# A nanobody against an HxlR-type helix-turn-helix protein

Let's begin with the surface our binder covers. It is mostly helical, a mix of small nonpolar and charged side chains, with loops and a strand at its edges. It belongs to an HTH hxlR-type domain-containing protein from Actinomycetes.

Here is the target: MSQDSGPTNLGGPRVCPIADALTVVGERWSLLVLRELDFGVHRFSDIQVNTGAPRETLALRLKRLEDAGLIERRQYSARPPRAEYHLTESGRDIAPVLAALRRWGERHVAPVG

And here is our starting nanobody: QVQLQESGGGLVQAGGSLRLSCAASERSVSDLSMGWFRQAPGREREFLAQINRNSGRTYYAESVKDRTTISRDNAKNTVYLEMNNLNADDTGIYFCAASNFNLKLTKQNANYWGQGTQVTVSS

All structures and binding effects here are model predictions, and experiments might show something different. Numbering runs sequentially along each chain, without an antibody scheme. Each candidate is built from, and compared with, the best design so far, which we call the template. Swaps are always in the nanobody, whose starting sequence has no reliable placement on the target.

## The CDR2 and CDR3 loops

We first model Arg57Gly/Phe101Leu/Leu103Thr, and it appears to impair binding. It shrinks one side chain in CDR2 and two in CDR3. Neither design docks convincingly, so we have no contacts to explain the difference, and we keep the starting sequence.

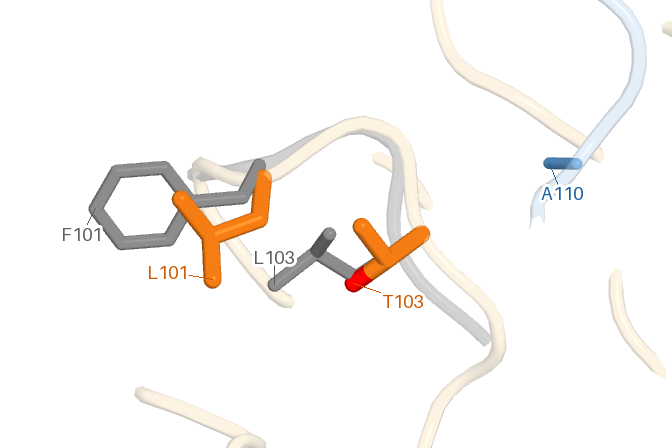
Phe101Leu/Leu103Thr near target Ala110, with the old binder laid onto the new pose; close-ups show old side chains in gray, new ones in orange and target residues in blue. Here and below, any dashes link polar atoms that lie close in one sampled model; the text follows the consensus of the predictions, so the two can differ.

Predicted affinity following Ser55Asp, in CDR2, turns out higher, and this becomes the template. A credible pose now emerges, although Asp55 only grazes the target's Val15. That touch hardly explains the gain; perhaps the aspartate helps shape the loop.

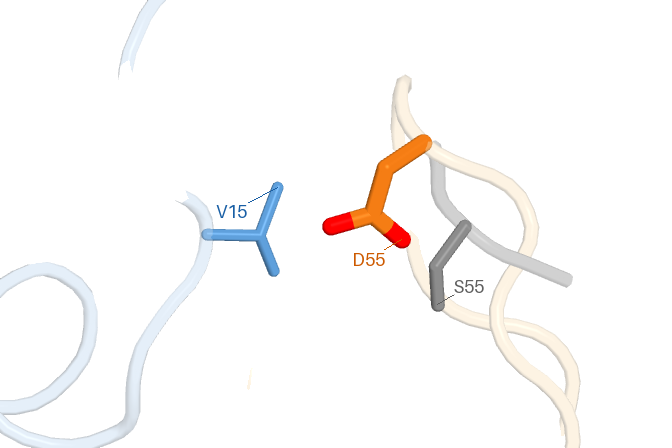
Ser55Asp beside target Val15.

## The helical face and its edges

The model's verdict on Arg57Ile/Phe101Tyr/Leu103Arg is greatly reduced binding. In the template, Arg57 lies against the target's Val15 and forms a salt bridge with its Asp20. Phe101 nestles among target Val24, Arg64, Asp67 and Ala68, while Leu103 also covers Val24 and Ala68. Removing the bridge and bringing polar groups to that nonpolar patch could both hurt, and the pose becomes uncertain.

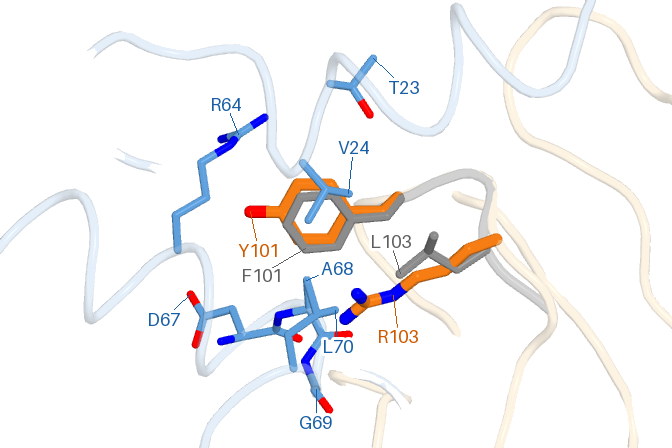
Phe101Tyr/Leu103Arg laid onto the template's pose, around target Val24, Arg64, Asp67 and Ala68.

Next we model Phe101Trp/Asn102Arg/Gln108Ser, all in CDR3, and it appears to weaken binding. The template's Asn102 hydrogen-bonds to target Asp20, and its Gln108 rests against target Thr88. Arginine could in principle pair with Asp20, but two bulkier neighbors may crowd the helices. No dependable pose remains to tell us.

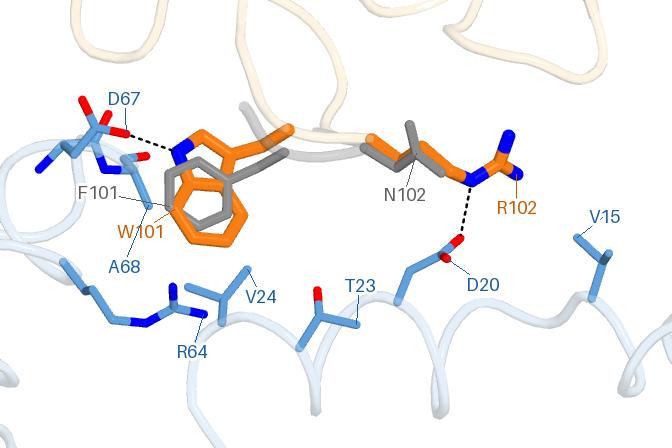
Phe101Trp/Asn102Arg with target Asp20, Val24, Arg64 and Asp67.

Computed affinity after Asp55Gly/Phe101Leu/Asn102Gln is much lower, and the placement is unreliable. Leucine stays hydrophobic but lacks the ring's broad face, glutamine may overshoot the hydrogen bond to Asp20, and glycine may loosen CDR2. We cannot separate these effects.

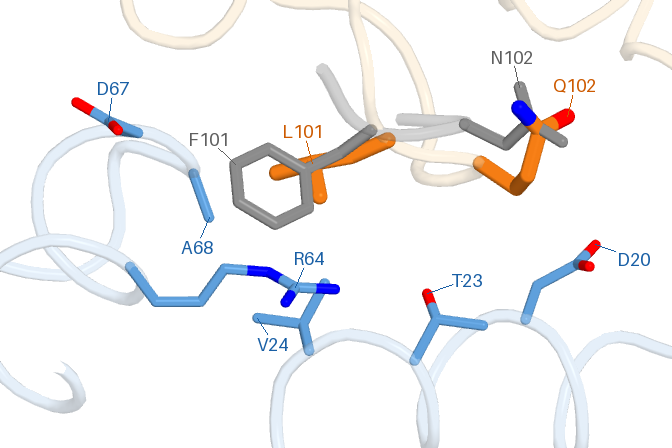
Phe101Leu/Asn102Gln with target Asp20, Val24, Arg64 and Ala68.

For Asp55Glu/Phe101Leu/Gln108Gly, the prediction is sharply reduced binding, with no clear docking. Position 55 keeps its charge this time, but the ring on the helical face goes again, along with the side chain that meets Thr88. Lost packing is a plausible cause.

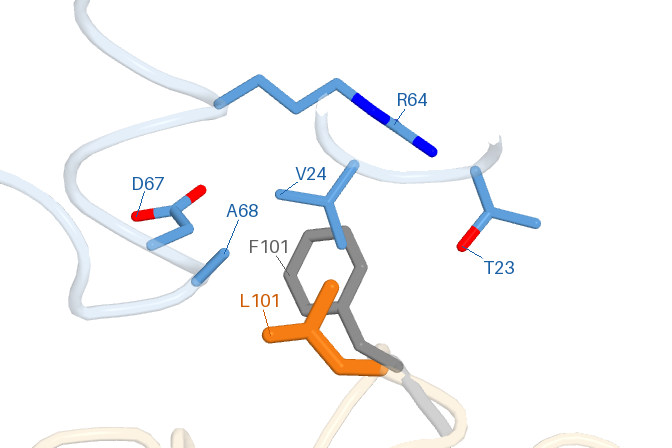
Phe101Leu laid onto the template's pose, among target Val24, Arg64, Asp67 and Ala68.

When we model Arg53Tyr/Gln108Glu/Asn109Asp, binding appears badly impaired. In the template, CDR2's Arg53 has no lasting target contact, while CDR3's Asn109 touches target Ala68. The candidate finds no settled position, possibly because its new acids are repelled by the target's nearby Asp67 and Glu72.

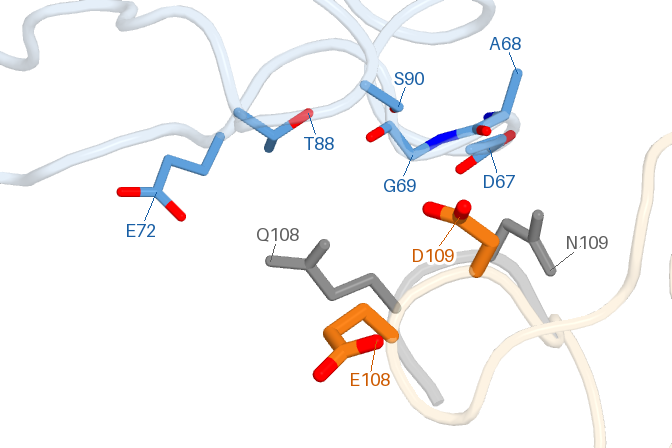
Gln108Glu/Asn109Asp laid onto the template's pose, near target Asp67, Ala68, Glu72 and Thr88.

## The rim around Glu72 and Asp67

Predicted affinity following Gln108Arg turns out about the same. Arginine keeps glutamine's contact with Thr88, reaches the target's Gly69, and forms a salt bridge with Glu72 on the strand. An exposed bridge competes with water, which may be why it adds so little. The template stays as it is.

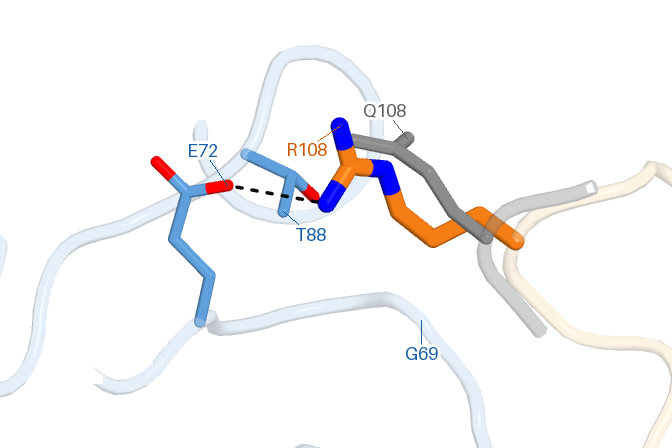
Gln108Arg with target Gly69, Glu72 and Thr88.

The computed verdict on Phe101Tyr/Leu103Val/Gln108Ser is far weaker binding, without a trustworthy pose. These swaps look mild, yet tyrosine adds a hydroxyl where the ring meets the helices, valine has less reach toward Val24 and Ala68, and serine may fall short of Thr88.

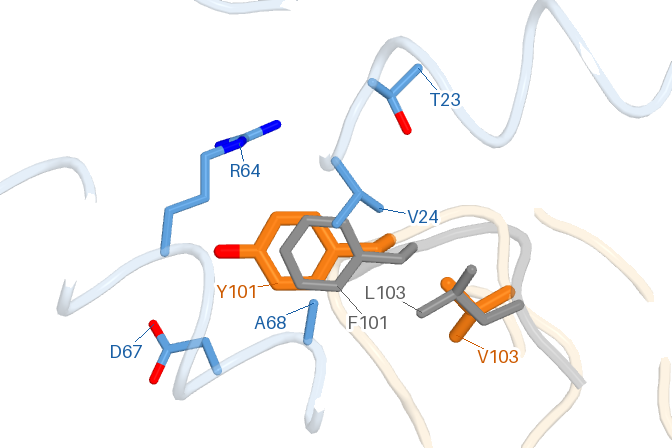
Phe101Tyr/Leu103Val laid onto the template's pose, near target Thr23, Val24 and Ala68.

Now we model Asn100Lys, in CDR3, and it appears to leave binding essentially unaffected. Asparagine has no consistent partner, whereas lysine forms a salt bridge with target Asp67. Again, a new charge pair is not enough, and we keep the template.

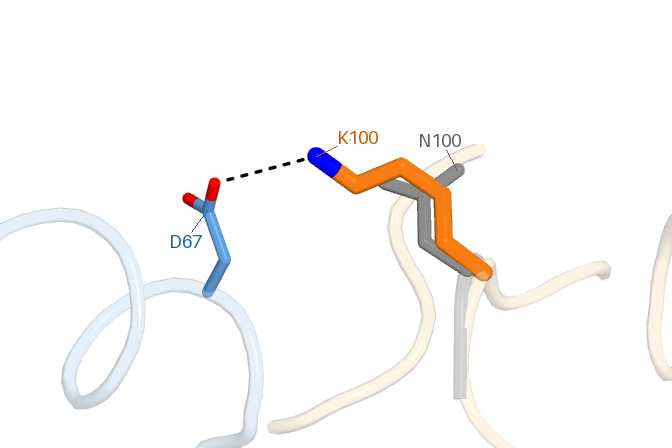
Asn100Lys beside target Asp67.

## The Asp20 side and the Thr88 loop

With Asp55Ile/Arg57Glu/Asn109Ser, predicted affinity comes out lower and the docking becomes doubtful. Glutamate puts a negative charge where Arg57 pairs with Asp20, so repulsion is a reasonable guess. But the residues touching Val15 and Ala68 change too, and may share the cost.

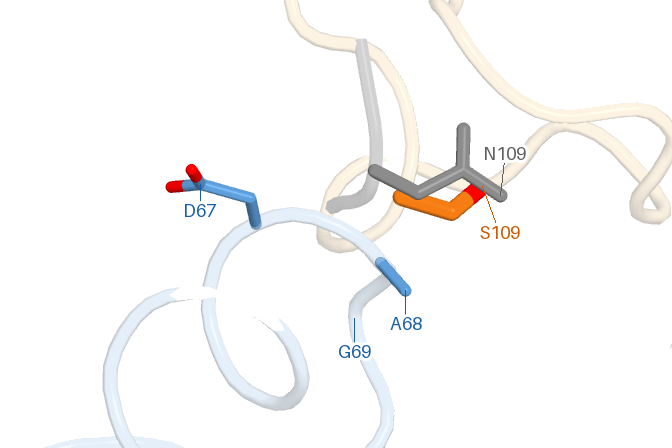
Asn109Ser near target Asp67, Ala68 and Gly69.

The model's verdict on Asp55Asn/Phe101Asp/Asn102Ile is a steep drop in binding. Aspartate replaces the ring with a charge beside nonpolar Val24 and acidic Asp67, and isoleucine's side chain cannot hydrogen-bond to Asp20. Either could explain why no firm pose survives, and CDR2 loses its aspartate as well.

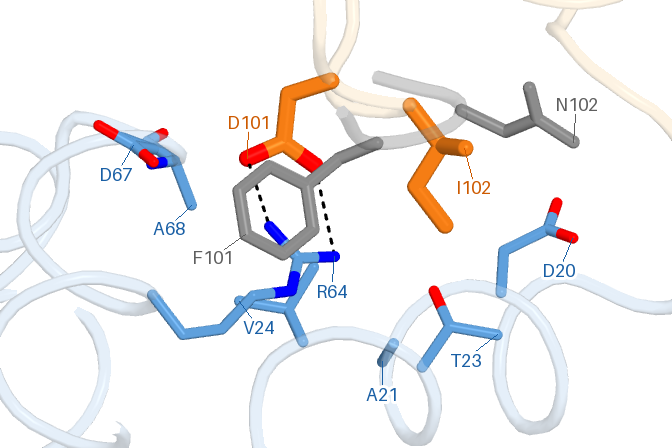
Phe101Asp/Asn102Ile with target Asp20, Val24, Arg64 and Asp67.

Here we model Gln108Gly alone, and it appears to impair binding. The side chain against Thr88 disappears, and so does confidence in the pose. Since glutamine and arginine both serve, this position seems to benefit from a long side chain, though glycine may also make CDR3 too flexible.

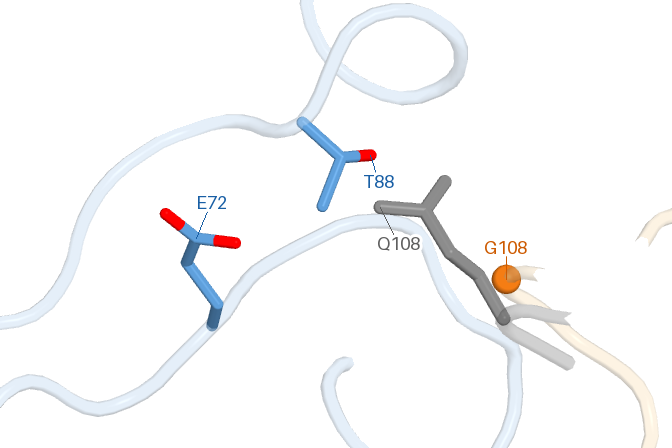
Gln108Gly near target Glu72 and Thr88.

## The contact loops and their neighbors

Computed affinity following Ser33Asn/Asn52Ser/Gln108Arg turns out higher, and we carry all three swaps forward. Arg108 again meets Gly69 and Thr88 and pairs with Glu72, while Asn102 loses its hydrogen bond to Asp20. Positions 33 in CDR1 and 52 in CDR2 make no stable target contact before or after. Because Gln108Arg alone is neutral, they may help indirectly, perhaps by positioning the loops.

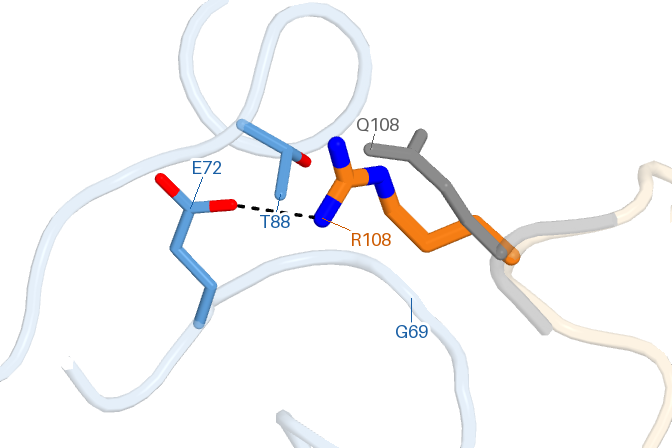
Gln108Arg with target Gly69, Glu72 and Thr88.

The predicted verdict on Ser99Gly/Asn100Lys/Thr106Ser is improved binding, so this becomes the template. Lys100 lies along Asp67 and forms a salt bridge with it, and Phe101 now also reaches target Thr23. Positions 99 and 106 stay out of steady contact. Their smaller side chains may let CDR3 settle more closely, but no single swap earns the credit.

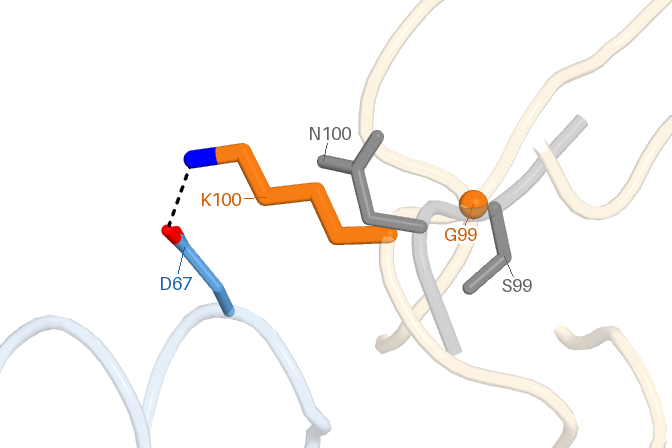
Ser99Gly/Asn100Lys near target Asp67.

We then model Phe101Gln/Leu103Phe/Arg108Gly, and it appears to weaken binding severely, leaving the placement unresolved. A polar amide replaces the central ring, a bulkier ring takes leucine's place over Val24 and Ala68, and glycine can neither pair with Glu72 nor reach Thr88. An aromatic two positions along does not rescue this combination.

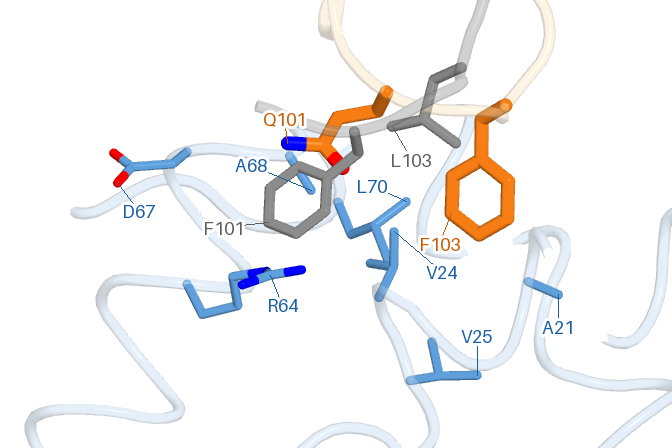
Phe101Gln/Leu103Phe among target Val24, Arg64, Asp67 and Ala68.

Predicted affinity following Asp31Glu/Asp55Gly/Lys100Pro is far lower, with no convincing pose. CDR1's Asp31 has no regular target partner, but the template's Asp55 now sits against Val15. Glycine gives up that side chain, while proline removes the bridge to Asp67 and may distort CDR3 right beside Phe101.

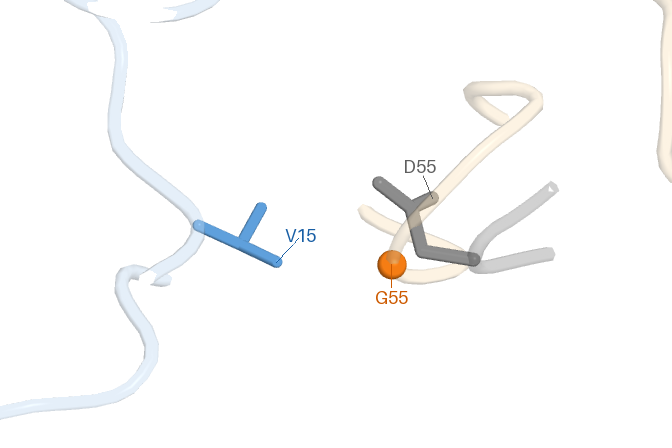
Asp55Gly beside target Val15.

## What this surface wants

Our best design carries Ser33Asn/Asn52Ser/Ser55Asp/Ser99Gly/Asn100Lys/Thr106Ser/Gln108Arg. It is predicted to bind far better than the start, though its interface is modeled with only moderate confidence.

Here is its sequence: QVQLQESGGGLVQAGGSLRLSCAASERSVSDLNMGWFRQAPGREREFLAQISRNDGRTYYAESVKDRTTISRDNAKNTVYLEMNNLNADDTGIYFCAAGKFNLKLSKRNANYWGQGTQVTVSS

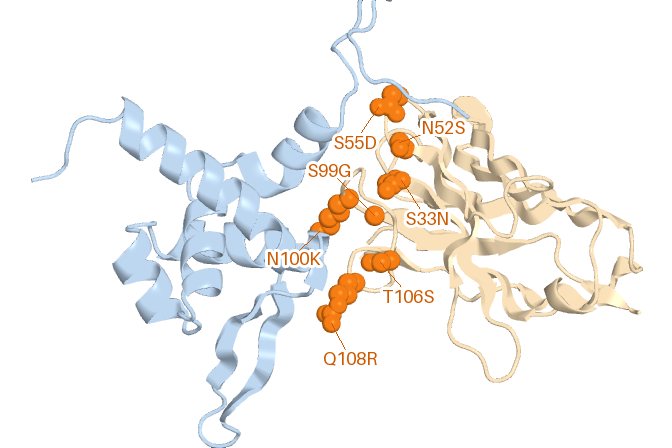
The final complex, with the target in pale blue, the binder in pale orange and side chains that differ from the start as orange spheres.

The predictions favor a hydrophobic center in CDR3: Phe101 against the target's Thr23, Val24, Arg64, Asp67 and Ala68, with Leu103 sharing Val24 and Ala68. Every candidate that replaces either fares worse, although always with other swaps present.

Around that center, they favor long, positive side chains facing the target's acids: Arg57 to Asp20, Lys100 to Asp67, and Arg108 to Glu72. The latter two swaps bring gains only alongside changes away from the contact surface. Asp55 belongs beside target Val15, and small neutral amides complete the interface, with Asn102 against Asp20, Asn109 against Ala68, and Asn111 hydrogen-bonded to the backbone of Asp67.

The clearest thing to avoid is glycine at binder position 108. More tentatively, the predictions argue against acids facing the target's acids, proline at 100, and changes to the shape or polarity of the Phe101 and Leu103 pair.